Biochemist: The target is the DUF493 domain-containing protein from Helicobacter, and the binder is a nanobody. Each chain is numbered sequentially.
Target sequence: MQEIEGKPQIDYPTQWEYRIIGKDKKELEEIVKGIFPSSYTLKDGNTSHGGKFVSIVVSTEVASEEERNELFAKLKNHPHISMVL
Starting nanobody: QVQLVESGGGVVQPGRSLRLSCAASGSSFILIGVGWYRQAPGKQRELVASILVVLDVTNYADSVKGRFTISRDNSKNTMYLQMNSLKPEDTAVYYCYADAYSISPTAGPRFYDYWGQGTQVTVSS

The two are predicted to dock like this:
Amino acid sequence: MQEIEGKPQIDYPTQWEYRIIGKDKKELEEIVKGIFPSSYTLKDGNTSHGGKFVSIVVSTEVASEEERNELFAKLKNHPHISMVL
Amino acid sequence: QVQLVESGGGVVQPGRSLRLSCAASGSSFILIGVGWYRQAPGKQRELVASILVVLDVTNYADSVKGRFTISRDNSKNTMYLQMNSLKPEDTAVYYCYADAYSISPTAGPRFYDYWGQGTQVTVSS
């Protein structure tokens, strides 16, 4: 099988960051605690957009593309997460 | 990386209008949000208006609602703040702000924030 240009090449395991946007910071932190089974770090997102939205950044080691995508999907599908990047 | 440059500040009488501009230049990036902050002497920097670009949501500080309008021109990578019915309490240095990310094919997304250098707005009779 041959790969043509344009495919990403990520060596696993690797650190990965997710930017998570929602309406309540403590709620976002609790959601992350429930989704991420291994150690992770949190930092405040770079958003002072005011109003109803807040953001955090979650960094964790992912062992594979499958794990990376599974975590993304769990975040994206959570009803109280407005956006994940 | 991104550089933000404000313009349009000045000295005006109460009741008049000003339009601030913030031009963004630099390397490839994807905007998450943009906004205007202000800082009066002796006060903390406060949010004035913002656009959360990824959700297309606009927000204003209560003190400026109905008087100020934030907007963007995507074709020029420029953000604007239209300031109508200016009051002395609007006197401050106004900063533009951008929140962005880039995607590395070998390392995934990385998140950044950028601040302009500020432009002075003075409202006095």
């Amino acid at each position: 099988m041959q790969e043509i240009e344009g495919k990403p090449q990520i060596d696993y395991p690797t650190q990965w960051e997710y930017r998570i946007i929602g309406k309540d910071k403590k709620e976002l932190e609790e959601i992350v605690k429930g989704i991420f089974p291994s150690s992770y770090t949190l930092k405040d997102g770079n958003t002072s957009h005011g109003g109803k939205f807040v953001s955090i950044v979650v960094s964790t080691e992912v062992a594979s593309e499958e794990e990376r995508n599974e975590l993304f999907a769990k975040l994206k599908n959570h009803p109280h997460i407005s956006m994940v990047l | 990386q991104v550089q933000l440059v404000e313009s349009g500040g000045g000295v005006v009488q109460p009741g008049r209008s000003l339009r601030l501009s913030c031009a963004a230049s630099g390397s490839s990036f994807i905007l998450i949000g943009v906004g205007w902050y202000r800082q009066a002497p002796g006060k903390q920097r406060e949010l004035v208006a913002s656009i959360l670009v990824v959700l297309d949501v606009t927000n204003y500080a209560d003190s400026v609602k109905g008087r100020f309008t934030i907007s963007r021109d995507n074709s020029k990578n420029t953000m604007y703040l239209q300031m109508n019915s200016l009051k002395p309490e609007d006197t401050a240095v106004y900063y533009c702000y951008a929140d962005a990310y880039s995607i590395s094919p070998t390392a995934g997304p990385r998140f950044y924030d950028y601040w302009g250098q500020g432009t002075q707005v003075t409202v006095s009779s």

Structural biologist: Every label of stronger or weaker binding here rests on scores from modelled structures; both the structures and the outcomes are computed, not measured.

Biochemist: The first round combines Asn59→Thr in CDR2 with Pro105→Tyr/Asp113→Asn in CDR3. What do the old residues do, and what changes?

Structural biologist: Asn59 sits against the target's Gly50 and Gly51, Pro105 pairs backbone to backbone with its Gln9, and Asp113 only grazes its Asn46. By the score, the variant is level with the starting design, which stays the baseline. Thr59 now hydrogen-bonds the backbone of His49, and Tyr105 covers Pro8, Ile10 and Trp16 and hydrogen-bonds Thr14. The Gln9 pairing is gone, so gains and losses may roughly cancel.

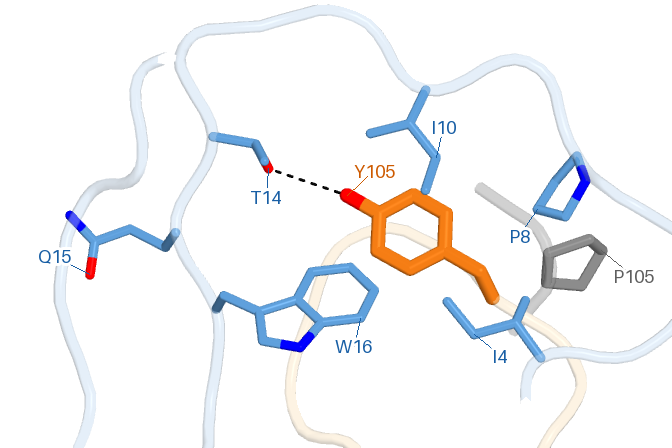
Close-up of Pro105→Tyr near target residues Pro8, Ile10, Thr14 and Trp16, with the old side chain gray, the new one orange and the target blue. In every panel, a dashed line is a polar contact in that particular model; some don't hold up in repeat predictions, and the text doesn't count them.

Biochemist: Next is Gly33→Thr/Val34→Leu in CDR1, with Leu52→Asp in CDR2.

Structural biologist: Gly33 brushes the target's His49, Val34 has no steady contact, and Leu52 nestles among Ile21, His49 and Phe53. The variant is far inferior by the score, and the model no longer settles on a reliable placement. A charged aspartate probably suits the greasy surroundings of Ile21 and Phe53 poorly, though three swaps came together. The baseline stays.

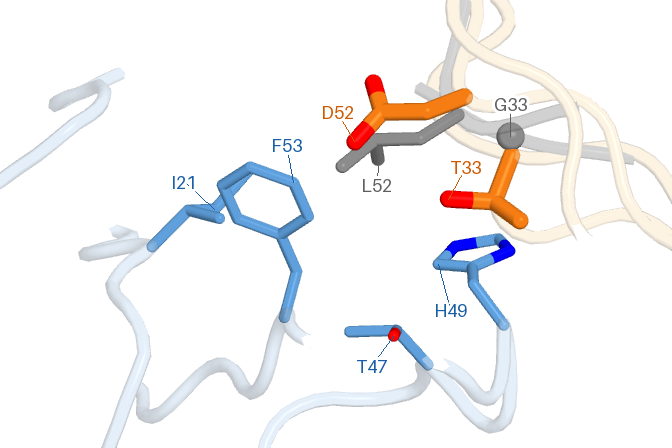
Close-up of Leu52→Asp and Gly33→Thr, laid onto the earlier design's pose, near target residues Ile21, His49 and Phe53.

Biochemist: What about Gly33→Leu in CDR1 with Pro105→Trp/Phe111→Asp in CDR3?

Structural biologist: Gly33 and Pro105 are as before. Phe111 lies across the target's Glu17, Tyr18, Arg19, Val57 and Leu85. This variant is expected to be a far weaker binder, again with no trustworthy pose, so the baseline holds. One likely factor is that aspartate gives up the aromatic ring that covered Val57 and Leu85, and puts a negative charge near Glu17.

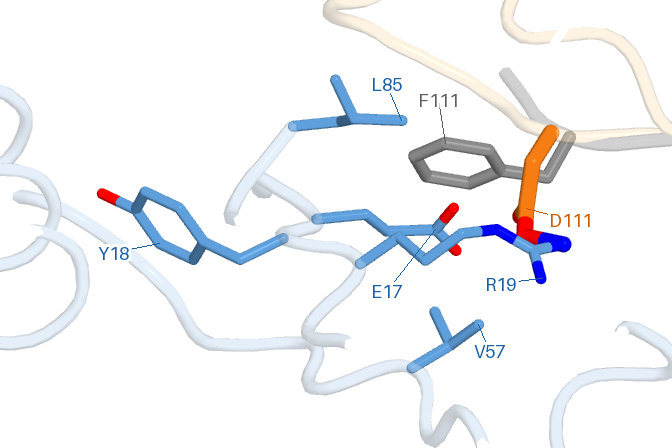
Close-up of Phe111→Asp near target residues Glu17, Arg19, Val57 and Leu85.

Biochemist: The next round stays in CDR3: Asp99→Glu/Pro105→Leu/Thr106→Ala.

Structural biologist: Asp99 forms a salt bridge with the target's Arg19 and touches Asn46 and His49. Pro105 has its Gln9 pairing, and Thr106 skims Gln9 and Ile10. By the score the result is far inferior, and the baseline is kept. Yet Glu99 retains the salt bridge and adds hydrogen bonds around Asn46 and Thr47. Leu105 loses the backbone pairing, and the binder's Ser50 loses its bond to the His49 backbone. Those losses may contribute, but the contacts don't explain so large a drop.

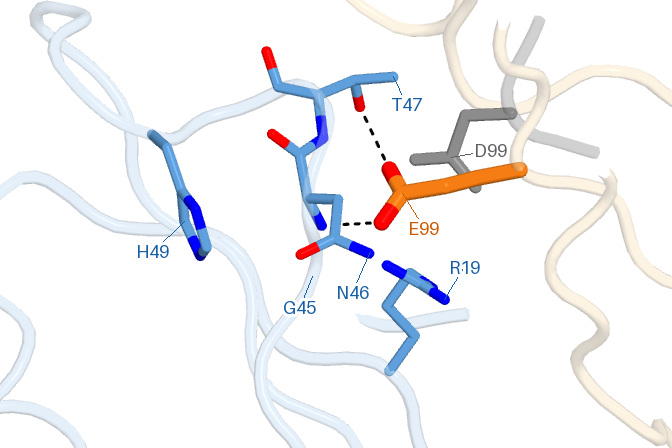
Close-up of Asp99→Glu near target residues Arg19, Gly45, Asn46 and Thr47.

Biochemist: Then Ile103→Val/Pro109→Gln, both in CDR3.

Structural biologist: Ile103 has no steady partner, while Pro109 rests on the target's Trp16. The pair is expected to make a stronger binder, so Val103 and Gln109 enter the baseline. Val103 now meets Ile4 and Trp16. Gln109 keeps Trp16, hydrogen-bonds Gln2, pairs with the Glu17 backbone through its own, and reaches the backbones of Glu17 and Leu85 with its side chain. Pro105 now pairs with Asp11 instead. Glutamine's polar side chain can make hydrogen bonds that proline's cannot, which probably helps.

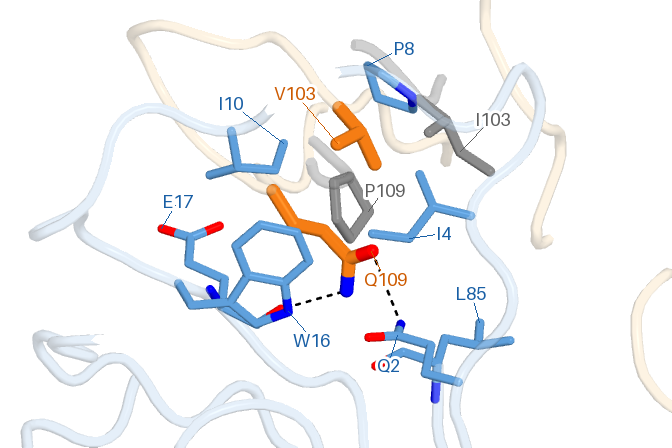
Close-up of Pro109→Gln and Ile103→Val near target residues Gln2, Ile4, Trp16, Glu17 and Leu85.

Biochemist: Against that baseline, consider Ile32→Leu in CDR1, Ser50→Ile in CDR2 and Tyr97→Phe in CDR3.

Structural biologist: Ile32 covers the target's Leu85. Ser50 hydrogen-bonds the backbones of Ser48 and His49, and Tyr97 bonds to Asn46 while lying against it and His49. The variant is inferior by the score and is not carried forward. Leu32 keeps Leu85, but Ile50 merely skims His49, and Phe97 keeps only a packing contact with Asn46. Two of the swaps remove a hydroxyl that was hydrogen-bonding, a plausible cost.

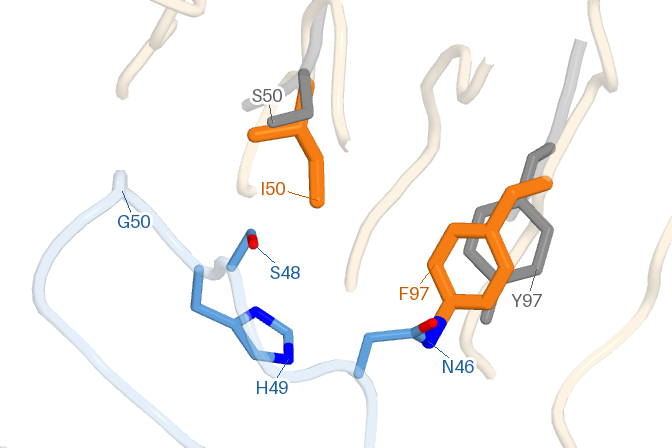
Close-up of Ser50→Ile and Tyr97→Phe near target residues Asn46, Ser48 and His49.

Biochemist: Now Gly33→Pro in CDR1 with Pro105→Leu/Gln109→Pro in CDR3?

Structural biologist: Gly33 grazes the target's His49, Pro105 pairs with Asp11, and Gln109 holds its network around Gln2, Trp16, Glu17 and Leu85. The score puts this one far below the baseline, which stands, and the pose is lost. Proline at 109 cannot replace glutamine's side-chain hydrogen bonds. Still, the starting design had Pro109 and kept its pose, so that swap alone may not be the whole story.

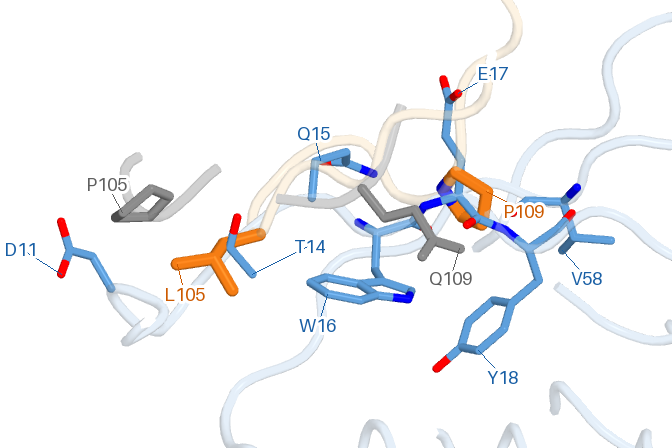
Close-up of Gln109→Pro and Pro105→Leu, laid onto the earlier design's pose, near target residues Asp11, Trp16 and Glu17.

Biochemist: How does Gly33→Thr in CDR1 fare with Thr106→Gln/Phe111→Ser in CDR3?

Structural biologist: Gly33 and Thr106 make only faint contacts, the latter near the target's Asp11 and Thr14. Phe111 spans Glu17 to Arg19, Val57 and Leu85, with a backbone hydrogen bond to Glu17. The variant is expected to be a weaker binder, so the baseline is unchanged. Ser111 keeps the backbone bond and adds hydrogen bonds to Glu17 and Arg19, but no longer covers Val57 or Leu85. Serine is probably too small and polar to replace the ring there.

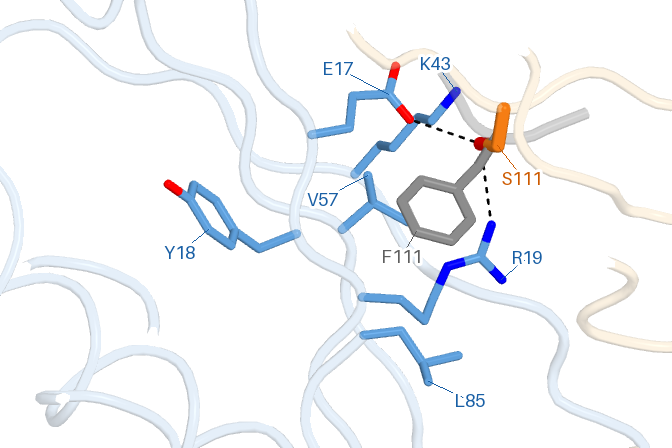
Close-up of Phe111→Ser near target residues Glu17, Arg19, Val57 and Leu85.

Biochemist: And Ile30→Met/Gly33→Ser in CDR1, with Leu55→Ile in CDR2?

Structural biologist: Ile30 touches the target's Glu5, Gly33 brushes His49, and Leu55 sits on Phe53 and Met83. This comes out inferior by the score, and the baseline remains. Met30 keeps Glu5, but Ile55 has no steady contact, and the binder's Leu52 and Val57 also let go of Phe53. Isoleucine is as greasy as leucine, so side-chain shape may matter more here than polarity.

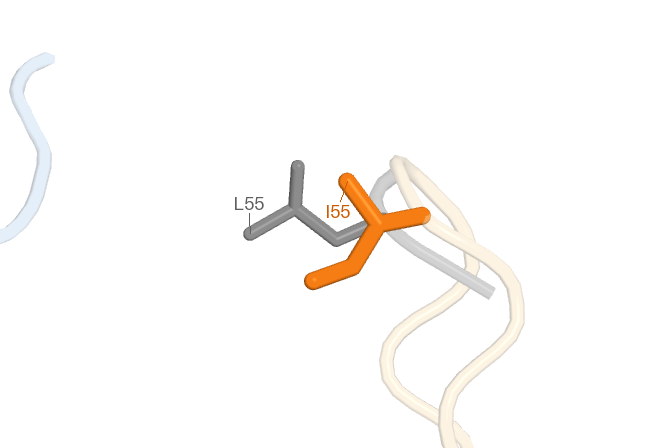
Close-up of Leu55→Ile, with the old binder laid onto the new pose; no target residue is close enough to be drawn.

Biochemist: The next set is Ile30→Gly in CDR1 and Val103→Ile/Gln109→Leu in CDR3.

Structural biologist: Ile30 touches the target's Glu5, Val103 meets Ile4 and Trp16, and Gln109 has its hydrogen-bond network. The set is expected to bind far more weakly, and none of it is kept. Gly30 just skims Gln2 to Ile4, Ile103 trades Trp16 for Pro8, and Leu109 retains only Trp16. Leucine has no polar group to replace glutamine's side-chain bonds, which is one likely cost.

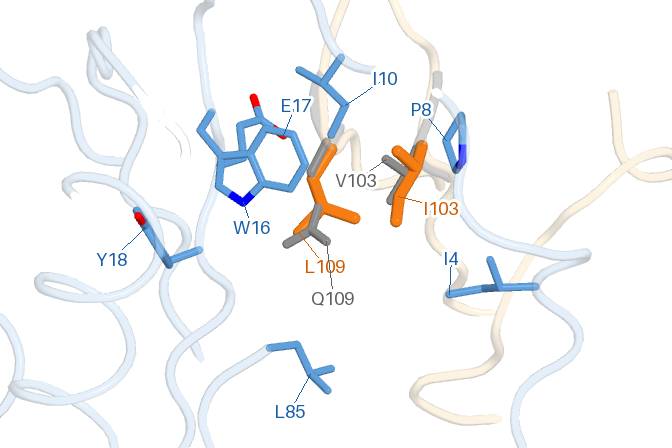
Close-up of Gln109→Leu and Val103→Ile near target residues Ile4, Pro8, Trp16, Glu17 and Leu85.

Biochemist: What if Ile30→Gly is paired with Asp113→Arg in CDR3?

Structural biologist: Ile30 still has Glu5 of the target, and Asp113 has no steady partner in this baseline. The pair is far inferior by the score, with no dependable pose, and the baseline stays. The arginine reverses the charge at 113, but the earlier contacts don't explain the collapse.

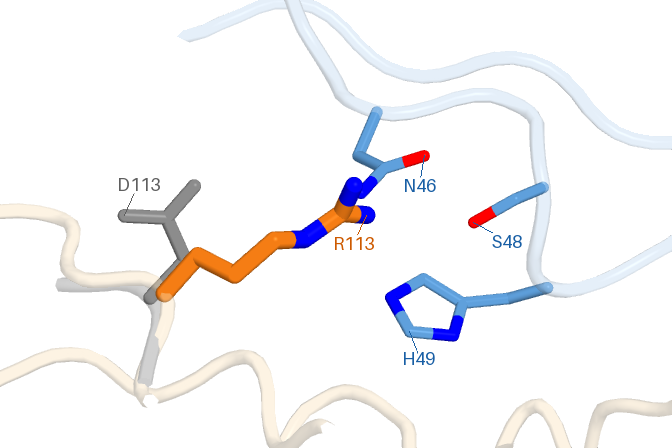
Close-up of Asp113→Arg, laid onto the earlier design's pose, near target residues Asn46, Ser48 and His49.

Biochemist: Then one swap per loop: Gly33→Tyr, Leu52→Lys and Tyr97→Phe.

Structural biologist: Gly33 grazes the target's His49, Leu52 fills the space by Ile21, His49 and Phe53, and Tyr97 bonds to Asn46. The variant is expected to be a weaker binder, leaving the baseline in place. The nanobody adopts a different pose: Tyr33 lies on Ile10 and Trp16, Phe97 meets Pro8, and Lys52 forms a salt bridge with Glu17. A charged lysine is probably a poor fit for the old greasy site, even though it finds partners elsewhere.

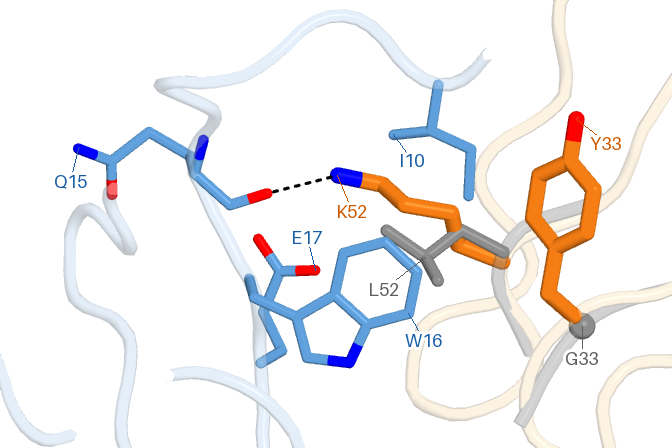
Close-up of Leu52→Lys and Gly33→Tyr, with the old binder laid onto the new pose, near target residues Ile10, Gln15, Trp16 and Glu17.

Biochemist: Next, Phe29→Tyr/Ile30→Gly in CDR1 with Ala100→Val in CDR3.

Structural biologist: Of the three, only Ile30 has a steady contact, with the target's Glu5. This combination is superior by the score, so Tyr29, Gly30 and Val100 join the baseline. Tyr29 and Gly30 lightly touch the target's first residues, Val100 touches nothing steadily, and Tyr97 gains a hydrogen bond to Ser48 as it leaves Asn46. These modest changes don't clearly explain the gain. They do suggest that Ile30→Gly need not be harmful in itself.

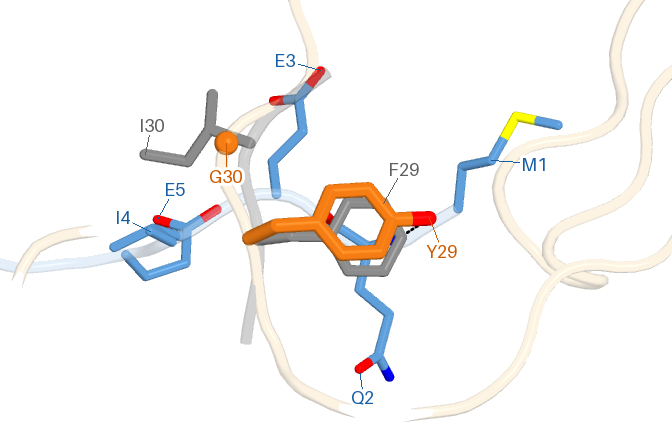
Close-up of Phe29→Tyr and Ile30→Gly near target residues Met1, Gln2, Glu3 and Glu5.

Biochemist: With those in place, what about Tyr97→Leu/Ala107→Gln/Gln109→Asn, all in CDR3?

Structural biologist: Tyr97 hydrogen-bonds the target's Ser48 and His49, Ala107 skims Thr14 and Gln15, and Gln109 holds Trp16 and the backbones of Glu17 and Leu85. The score falls far below the baseline, which is retained. Leu97 scarcely meets His49. Asn109 keeps Trp16 and a bond to the Glu17 backbone but loses Leu85. Leucine lacks tyrosine's hydroxyl, and asparagine is shorter than glutamine; either could contribute.

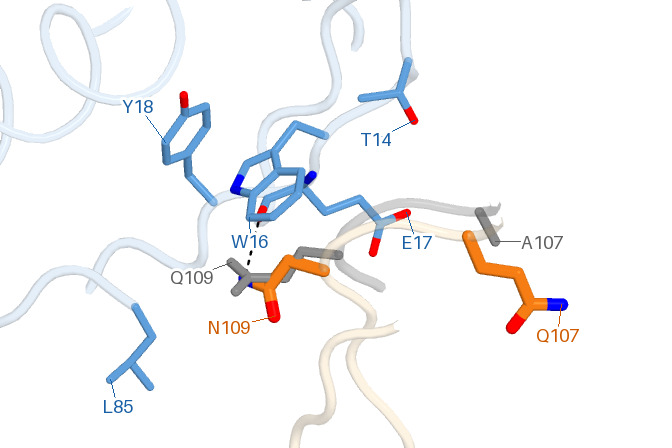
Close-up of Gln109→Asn and Ala107→Gln near target residues Thr14, Trp16, Glu17 and Leu85.

Biochemist: Try a smaller set, Ser102→Thr/Gln109→Leu, in the same loop.

Structural biologist: Ser102 barely reaches the target's Ile4, while Gln109 is as just described. The pair is expected to be a far weaker binder, and the baseline is unchanged. Thr102 has no steady contact. Leu109 keeps Trp16 and the backbone pairing with Glu17, but its side chain makes no hydrogen bonds to the Glu17 and Leu85 backbones. That missing polarity is the likeliest cost visible in the contacts.

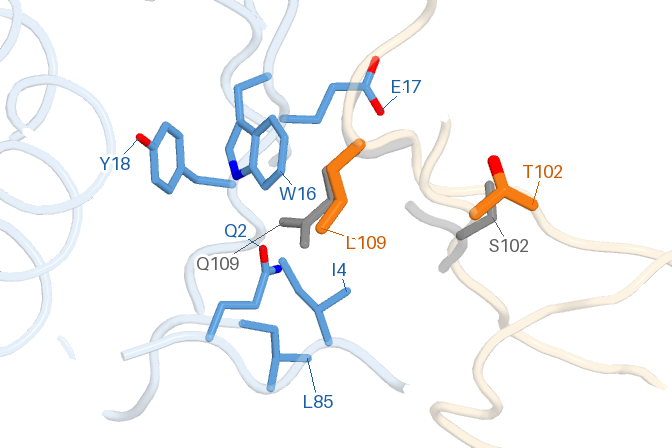
Close-up of Gln109→Leu and Ser102→Thr near target residues Ile4, Trp16, Glu17 and Leu85.

Biochemist: And three tyrosines: Leu31→Tyr in CDR1 with Pro105→Tyr/Gln109→Tyr in CDR3?

Structural biologist: Leu31 grazes the target's Gln2, Pro105 pairs with Asp11, and Gln109 keeps its usual bonds. This variant is far inferior by the score, and the baseline survives. The pose shifts: Tyr31 finds no steady partner, Tyr105 rests on Pro8, and Tyr109 reaches Leu85 but loses Trp16 and Glu17. Tyrosine's bulk may not fit where glutamine sat.

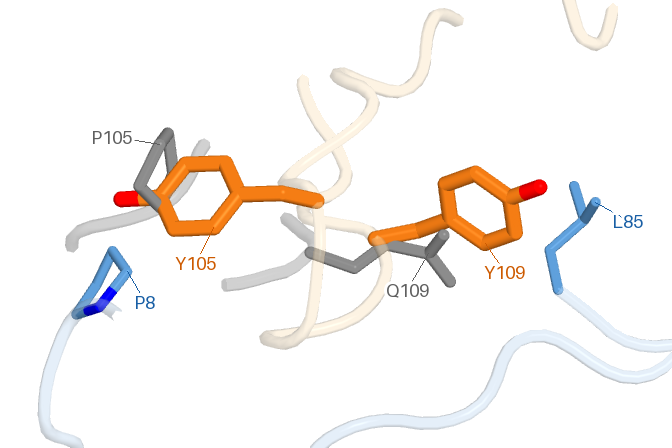
Close-up of Gln109→Tyr and Pro105→Tyr, with the old binder laid onto the new pose, near target residues Pro8 and Leu85.

Biochemist: Now Ile32→Glu/Gly33→Thr in CDR1 and Ser50→Pro in CDR2.

Structural biologist: Ile32 covers the target's Leu85, Gly33 brushes His49, and Ser50 hydrogen-bonds the His49 backbone. The set is expected to be a weaker binder and is dropped. Glu32 touches Arg19 as well as Leu85, and Thr33 sits on His49, but Pro50 only grazes it. Proline has no hydroxyl to replace serine's bond, a probable cost.

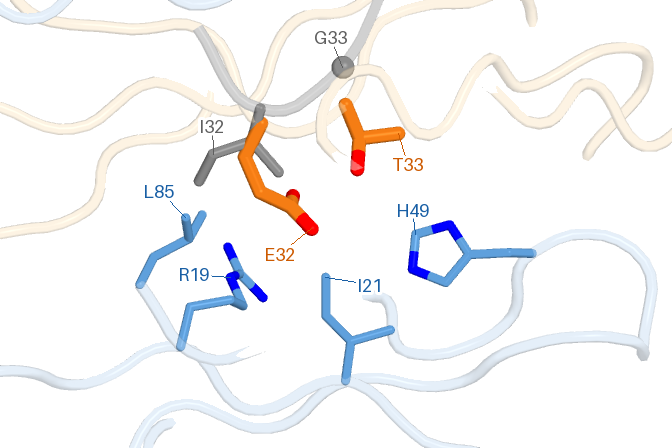
Close-up of Ile32→Glu and Gly33→Thr near target residues Arg19, His49 and Leu85.

Biochemist: What does Tyr29→Phe in CDR1 do alongside Val100→Ala/Gln109→Pro in CDR3?

Structural biologist: Tyr29 lightly touches the target's first three residues, Val100 has no steady contact, and Gln109 has its network. By the score this is inferior, so the baseline is untouched. Phe29 and Ala100 have no steady contacts, and Pro109 keeps only Trp16. The pose also shifts, and Tyr97 loses its hydrogen bond to the Ser48 side chain. The loss of glutamine's bonds fits the drop, but the swaps aren't separated.

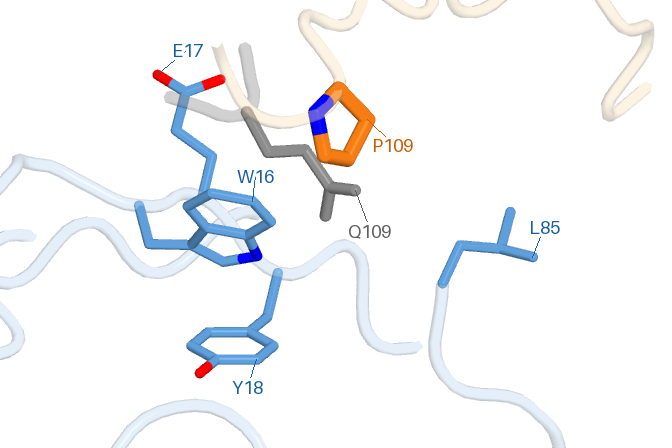
Close-up of Gln109→Pro near target residues Trp16, Glu17, Tyr18 and Leu85.

Biochemist: Then Leu31→Val in CDR1 with Ser102→Thr/Val103→Leu in CDR3.

Structural biologist: Leu31 grazes the target's Gln2, Ser102 grazes Ile4, and Val103 sits on Pro8 and Trp16. The trio is expected to be a stronger binder, and all three swaps are carried forward. Val31 now touches Met1, and Leu103 covers Ile10 as well as Pro8 and Trp16. Binder residues Ala24 and Gly26 also pair through their backbones with Met1 and Gln2. Leucine's larger greasy surface probably helps at 103, though the trio's effects aren't separated.

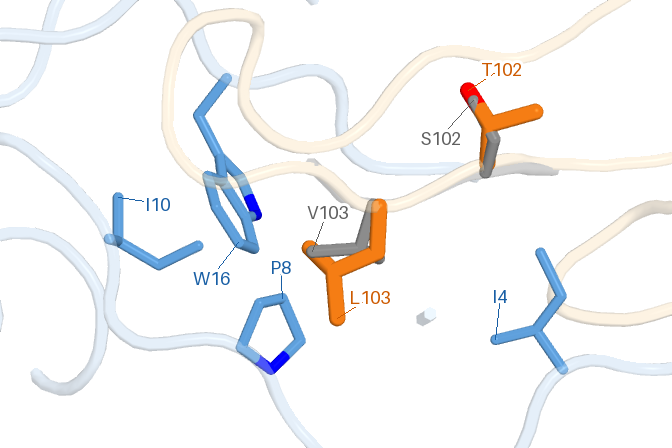
Close-up of Val103→Leu and Ser102→Thr near target residues Ile4, Pro8, Ile10 and Trp16.

Biochemist: Which design finishes on top, and what should a reader take from it?

Structural biologist: That last variant is the overall best, and is expected to be a far stronger binder than the starting design. It carries Phe29→Tyr/Ile30→Gly/Leu31→Val/Ala100→Val/Ser102→Thr/Ile103→Leu/Pro109→Gln.
Final nanobody: QVQLVESGGGVVQPGRSLRLSCAASGSSYGVIGVGWYRQAPGKQRELVASILVVLDVTNYADSVKGRFTISRDNSKNTMYLQMNSLKPEDTAVYYCYADVYTLSPTAGQRFYDYWGQGTQVTVSS

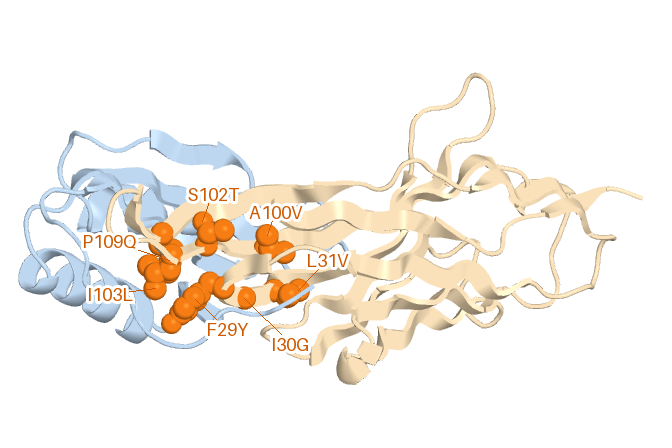
The whole final complex, with the target pale blue, the binder pale orange and the side chains that differ from the start shown as orange spheres.

Biochemist: So what does this target want from a binder?

Structural biologist: The predictions favor greasy side chains where the target is greasy: Leu52 by Ile21 and Phe53, Leu55 by Phe53 and Met83, Phe111 over Val57 and Leu85, and leucine at 103 against Pro8, Ile10 and Trp16. Avoid charge at 52, and avoid aspartate or serine at 111.

Biochemist: And where is polarity wanted?

Structural biologist: At 109, glutamine is favored for reaching the Glu17 and Leu85 backbones; every set replacing it with proline, leucine, asparagine or tyrosine scores worse. Tyr97 and Ser50 look worth keeping for their hydrogen bonds near Ser48 and His49, and Asp99 for its salt bridge with Arg19, though glutamate kept that bridge in a losing set. Leave Gly33 alone too: every set that changes it loses, but always in company, so its own share of the blame is unknown.